Binder variants against a Clostridium DUF2922 family protein

Target, a DUF2922 family protein from Clostridium: MDNNKIVTMTFINKSGTKVNLRVEYAKQDLSKDDIVTLMDSIISKGVITSKGGPLMFKDSAEVVEKESSKIELR

Starting minibinder: SAIVRRVEGLLALLRDVFRVISERQARKVARRYNRAERVFLALRDFPRGRNARKLERAARALERIIGFLPGHKFQ

Computed backbone of the complex, before any changes:
């Protein structure tokens, strides 16, 4: 069963406003270092910007993993 | 050249994205990534006229792959 792991990365732009970027198909064996490396790349490569200007600082990241259980009722 | 630097940046960013996404998702976009990379490597030293338009199309293709990252604006 494919896991549904979602990573939300939050940055602070030049205007001081928070910006969220999401990855919806994260791999199962995701480490903190993988996320930090991607966030640093997003800032350094400069190919993604926002209404309030370029992304300047990492703020936070959140990993959400969906799990479901079926409860059989008779 | 601005377009060459943009395509280069998009390729580099996607390599880091591929370290985060599942192998299945990476395979779904691999052909498009590789095609854009070939265009970049072929044209990066001659980025004018028709070649600039080809590089622009490559940039758009890469941006569409990244488009699963909502809440952002491409440069």
């Amino acid at each position: 069963m494919d896991n549904n792991k979602i990573v939300t990365m939050t940055f602070i732009n030049k205007s001081g406003t928070k910006v969220n970027l999401r990855v919806e198909y994260a791999k199962q064996d995701l480490s903190k270092d993988d996320i930090v490396t991607l966030m640093d790349s997003i800032i350094s490569k400069g190919v993604i910007t926002s209404k309030g200007g370029p992304l300047m600082f990492k703020d936070s990241a959140e990993v959400v993993e969906k799990e479901s259980s079926k409860i059989e009722l008779r | 050249s601005a377009i060459v630097r943009r395509v280069e940046g998009l390729l580099a960013l996607l390599r880091d994205v591929f370290r985060v996404i599942s192998e299945r998702q990476a395979r779904k976009v691999a052909r498009r990534y590789n095609r854009a990379e070939r265009v970049f490597l072929a044209l990066r030293d001659f980025p004018r006229g028709r070649n600039a338009r080809k590089l622009e199309r490559a940039a758009r293709a890469l941006e569409r792959i990244i488009g699963f990252l909502p809440g952002h604006k491409f440069q």

All structures and outcomes here come from computed predictions, not from measurements of binding.

Step 1. The binder edit V to M at position 20, in helix 1, is predicted to be deleterious. Both residues make a backbone hydrogen bond with target K27 and touch target L30 and L38, but methionine trades target D34 for I35. The pose shifts and binder D16 stops packing against target S41, suggesting that the longer side chain fits awkwardly. V20 stays.

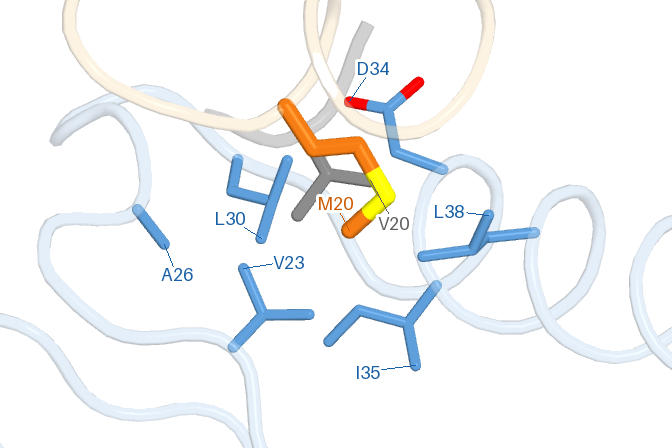
V to M at position 20, with the old side chain in gray, the new one in orange and target residues, including L30, D34, I35 and L38, in blue. The close-ups each come from a single predicted structure, whose polar contacts are dashed; the text follows the consensus of the predictions, so the two can differ.

Step 2. Changing Q to R at position 25, in helix 2, is predicted to be neutral. Either side chain rests against target Y25, and the added charge finds no partner. The starting sequence remains the best design so far.

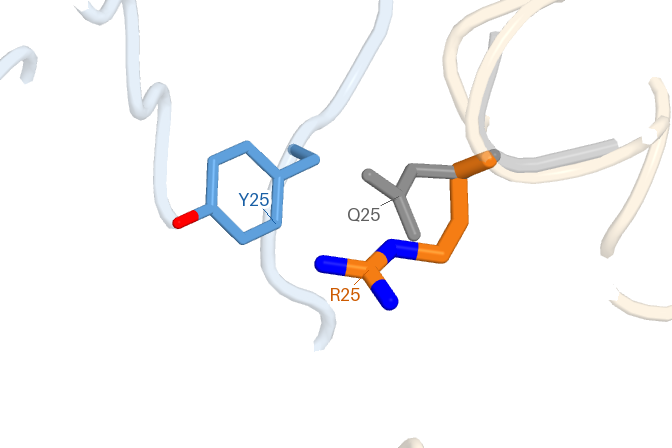
Q to R at position 25, beside target Y25.

Step 3. With A to W at position 12 and D to Q at position 16, predicted affinity falls. Tryptophan extends alanine's contact with target K45 to S41, I42 and V47, while binder L10 and L13 lose V47. Glutamine touches target L38 but lacks aspartate's hydrogen bond to target S41. Crowding or the missing bond could be responsible, and neither edit is kept.

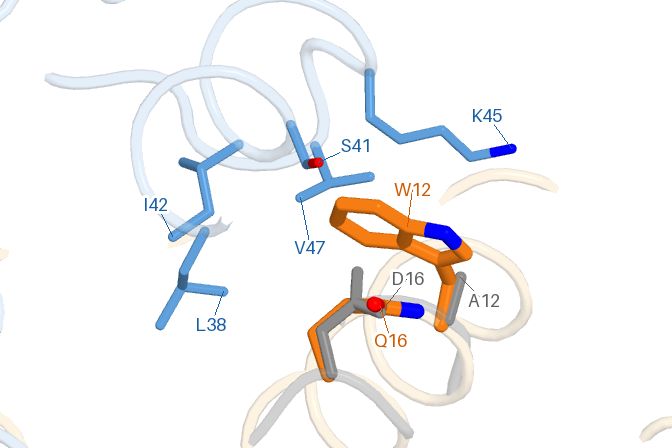
A to W at position 12 and D to Q at position 16 near target L38, S41, K45 and V47, with the old binder laid onto the new pose.

Step 4. The edit is L to I at position 13, in helix 1, and the modelled interface improves. Isoleucine keeps target S41, I42 and I48 and exchanges V47 for K45. The pose shifts: binder D16 and V17 now lie against target L38, and binder R19 forms a salt bridge with target D34, although D16 loses its packing on S41. Branching closer to the backbone may seat the helix better. This becomes the best design so far.

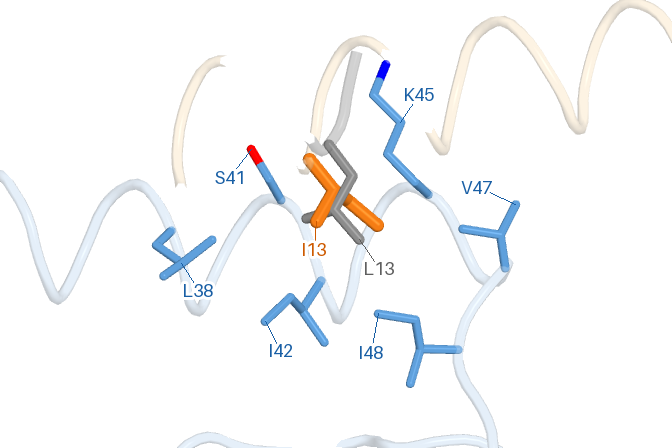
L to I at position 13, among target S41, I42, K45, V47 and I48.

Step 5. A variant with S to Y at position 22, in the loop after helix 1, is expected to be a weaker binder. The backbone hydrogen bond with target Y25 survives, and the ring lies along target Y25, A26 and K27. However, serine's hydrogen bond to target D2 disappears, binder R24 leaves D2, and binder V20 leaves target L38. These losses appear to outweigh the new packing, and S22 stays.

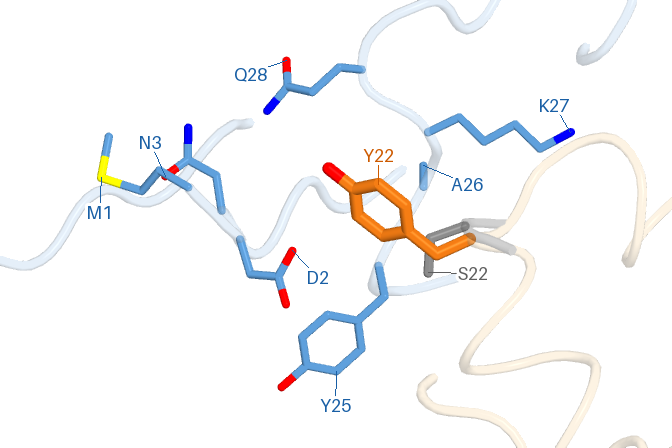
S to Y at position 22, with target D2, Y25, A26 and K27.

Step 6. Combining G to Q at position 9 with V to N at position 20 makes predicted affinity fall sharply. Beforehand, glycine only grazes target K45 and V47, while valine sits against target L30, D34 and L38. The variant cannot be placed reliably, so its contacts are unknown. A polar amide in valine's largely hydrophobic site is a plausible cause, but the edits are not separated. Both are dropped.

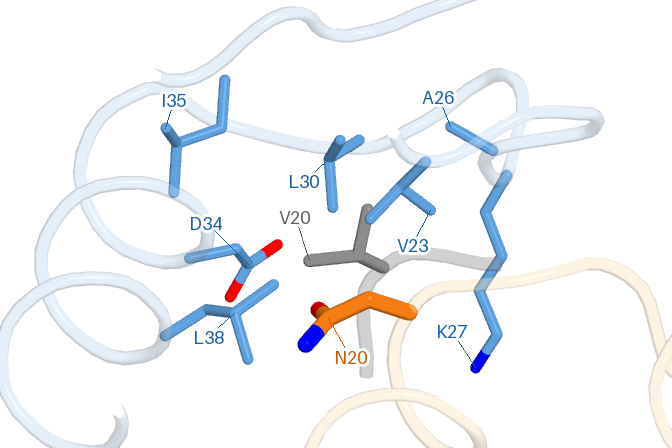
V to N at position 20, with target L30, D34, I35 and L38.

Step 7. The edits are I to R at position 21 and R to K at position 24, and the modelled interface deteriorates severely. In the best design so far, binder I21 lightly brushes the target from V23 to K27, and binder R24 touches target D2. No dependable pose emerges for the variant, so contacts cannot explain the loss. Neither edit is retained.

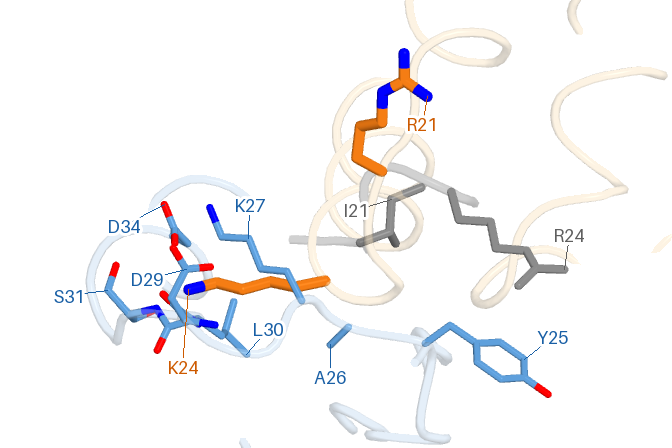
I to R at position 21 and R to K at position 24 near target Y25, A26 and K27, with the variant laid onto the earlier design's pose.

Step 8. With D to N at position 16 and P to T at position 70, the design is predicted to bind more tightly. Asparagine preserves the contact with target L38 and the hydrogen bond to target S41 while removing a charge. In helix 3, threonine gives up proline's packing on target E24 and Y25 and only skims L21, R22 and V23. Binder R19 gains packing on target D34, as does binder H72 on target I48, while hydrogen bonds from binder R6, R19 and S22 to target V47, K27 and D2, respectively, are lost. A neutral amide may be easier to bury beside L38, though either edit could supply the gain. Both are carried forward.

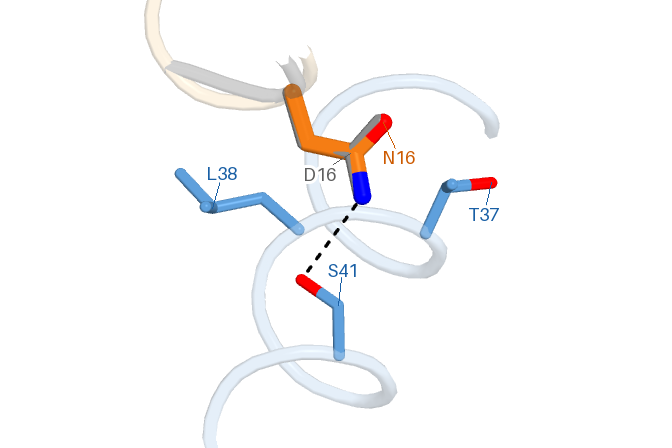
D to N at position 16, beside target T37, L38 and S41.

Step 9. Predicted affinity is essentially unchanged by V to I at position 20. Isoleucine holds the backbone bond with target K27 and the contacts with L30 and D34, reaching I35 in place of L38. Binder R19 regains its backbone hydrogen bond to K27. The site seems to tolerate a slightly larger branched side chain without rewarding it, and V20 stays.

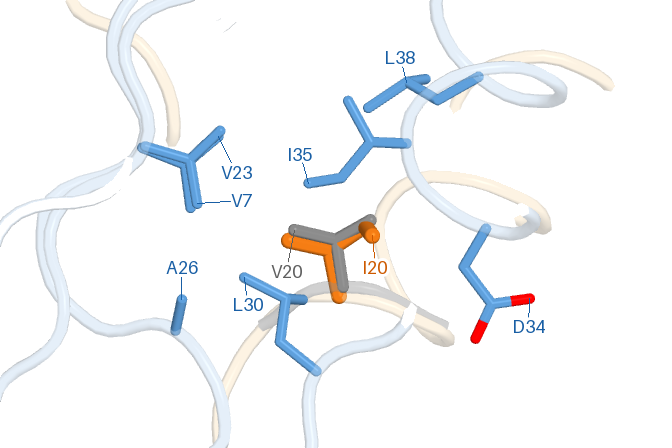
V to I at position 20, among target L30, D34, I35 and L38.

Step 10. Together, I to K at position 21 and R to H at position 24 are predicted to be strongly deleterious. Isoleucine's packing on target V23 gives way to a lysine that touches and hydrogen bonds to target Y25. Position 24 has no stable contact before or after. The pose moves, bringing binder V17 and F18 onto target V23, but binder I13 loses target S41 and I42, and binder E8 loses its salt bridge with target K45. As in step 7, a positive charge at position 21 is suspect but not isolated. Both edits are discarded.

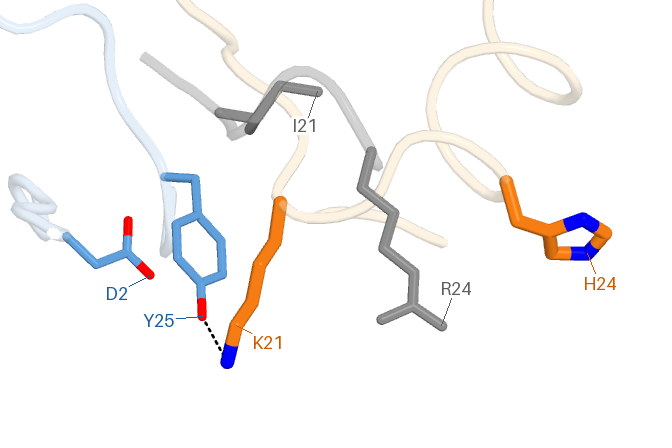
I to K at position 21 and R to H at position 24 near target D2 and Y25, with the old binder laid onto the new pose.

Step 11. Pairing G to A at position 9 with R to K at position 19 is predicted to be neutral. Alanine settles against target K45 and V47, which glycine hardly reaches. Lysine still touches target D34 and makes a backbone hydrogen bond to target K27, but the D34 salt bridge goes, as does binder I13's contact with target S41. Gains and losses may cancel, and the best design so far stands.

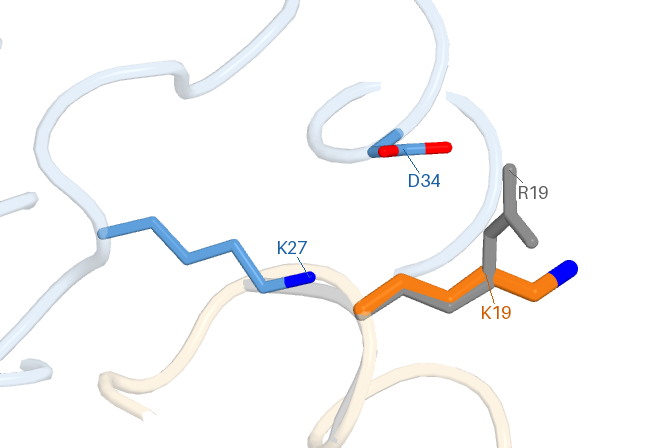
R to K at position 19, with target K27 and D34.

Step 12. With V to W at position 20 and H to A at position 72, the design is expected to be a much weaker binder. Tryptophan keeps valine's partners, adds target V7, M9, V23 and I35, and hydrogen bonds to the backbone of target D34. Meanwhile, binder I13 and R19 lose their packing on target S41 and D34, respectively. Alanine at position 72 retains target L21 but no longer reaches I48. Neither edit is kept.

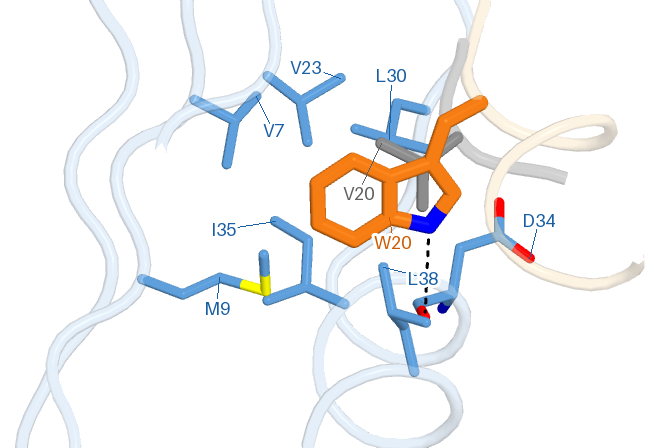
V to W at position 20, among target V7, M9, V23, L30, D34, I35 and L38.

Step 13. On its own, V to W at position 20 makes predicted affinity fall steeply. The ring spreads over the same target residues as in step 12, and binder I13 and R19 lose the same packing. Tryptophan is therefore enough for a large loss even with binder H72 present. Its bulk probably disturbs the seating of helix 1 despite the extra contacts. V20 stays.

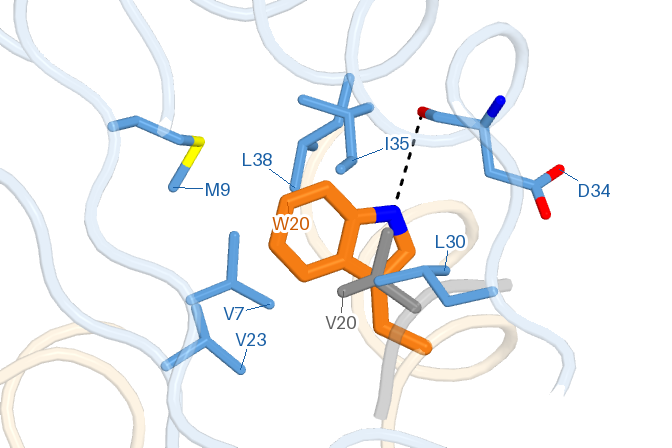
V to W at position 20, with target V7, M9, L30, D34 and L38 around it.

Step 14. After E to D at position 8 and R to W at position 24, the modelled interface is about as good as before. The shorter aspartate loses the salt bridge with target K45, whereas tryptophan finds target Y25, where arginine has no lasting partner. The effects may offset each other or may both be small. The edits are not carried forward.

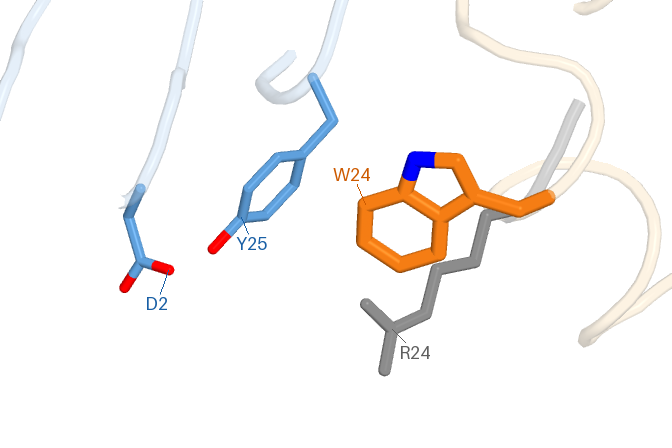
R to W at position 24, near target D2 and Y25.

Step 15. The edit Q to R at position 25, now alongside binder I13, N16 and T70, is again predicted to be neutral. Arginine lies on target Y25 as glutamine does, and binder R19 recovers its backbone hydrogen bond to target K27 without evident benefit. Q25 stays.

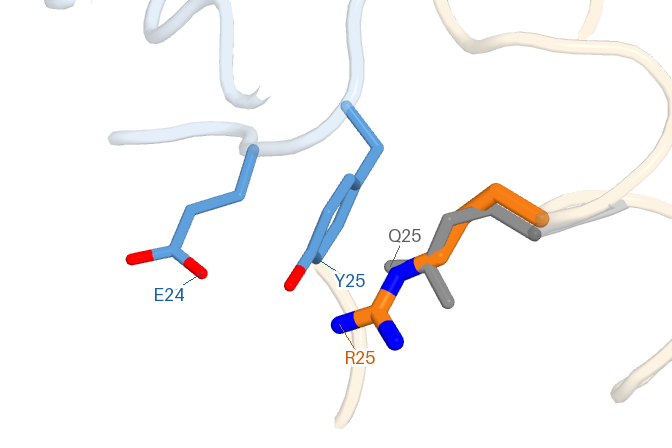
Q to R at position 25, next to target E24 and Y25.

Step 16. With R to K at position 19 and R to E at position 24, predicted affinity holds steady. Lysine remains against target D34, replacing the salt bridge with a backbone hydrogen bond to target K27. Neither residue at position 24 engages the target consistently, which may explain why the charge reversal is tolerated. Neither edit is adopted.

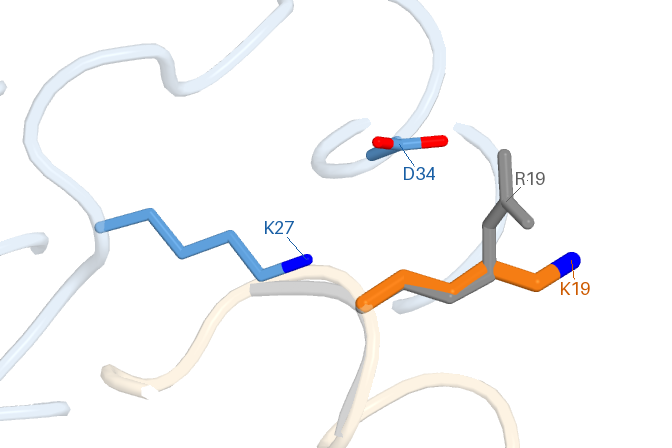
R to K at position 19, beside target K27 and D34.

The best design overall comes from step 8 and carries L to I at position 13, D to N at position 16 and P to T at position 70. Its interface is modelled with confidence, and it is predicted to bind much more tightly than the start.

Final sequence: SAIVRRVEGLLAILRNVFRVISERQARKVARRYNRAERVFLALRDFPRGRNARKLERAARALERIIGFLTGHKFQ

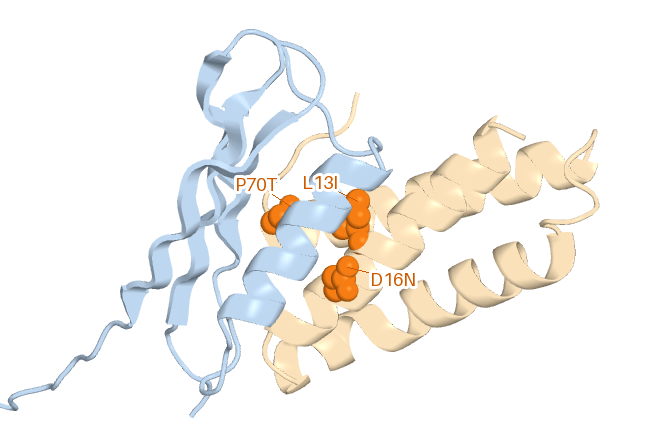
The final complex, with the target in pale blue, the binder in pale orange and side chains that differ from the start as orange spheres.

The predictions favor a binder whose first helix presents modestly sized hydrophobic side chains to the target. Isoleucine is preferred over leucine at binder position 13, against target S41, I42, K45 and I48. Position 20 suits valine or isoleucine, near target L30 and D34. At position 16, the favored design has an asparagine that hydrogen bonds to target S41, although its benefit cannot be separated from that of binder T70. Backbone bonds from binder V20 and S22 to target K27 and Y25 hold the helix end and loop, while binder I21 covers target V23 and binder H72 and F74 meet target I48.

Binder positions 19, 24 and 25 appear more permissive, and the salt bridges to target D34 and K45 can each be given up in paired edits with little predicted change. The predictions disfavor methionine and especially tryptophan at position 20, as well as tyrosine at 22. From paired edits only, they also caution against a polar residue at 20, a positive charge at 21, and tryptophan at 12 with glutamine at 16. Overall, they favor side chains that preserve their neighbors' packing over larger ones that simply touch more of the target.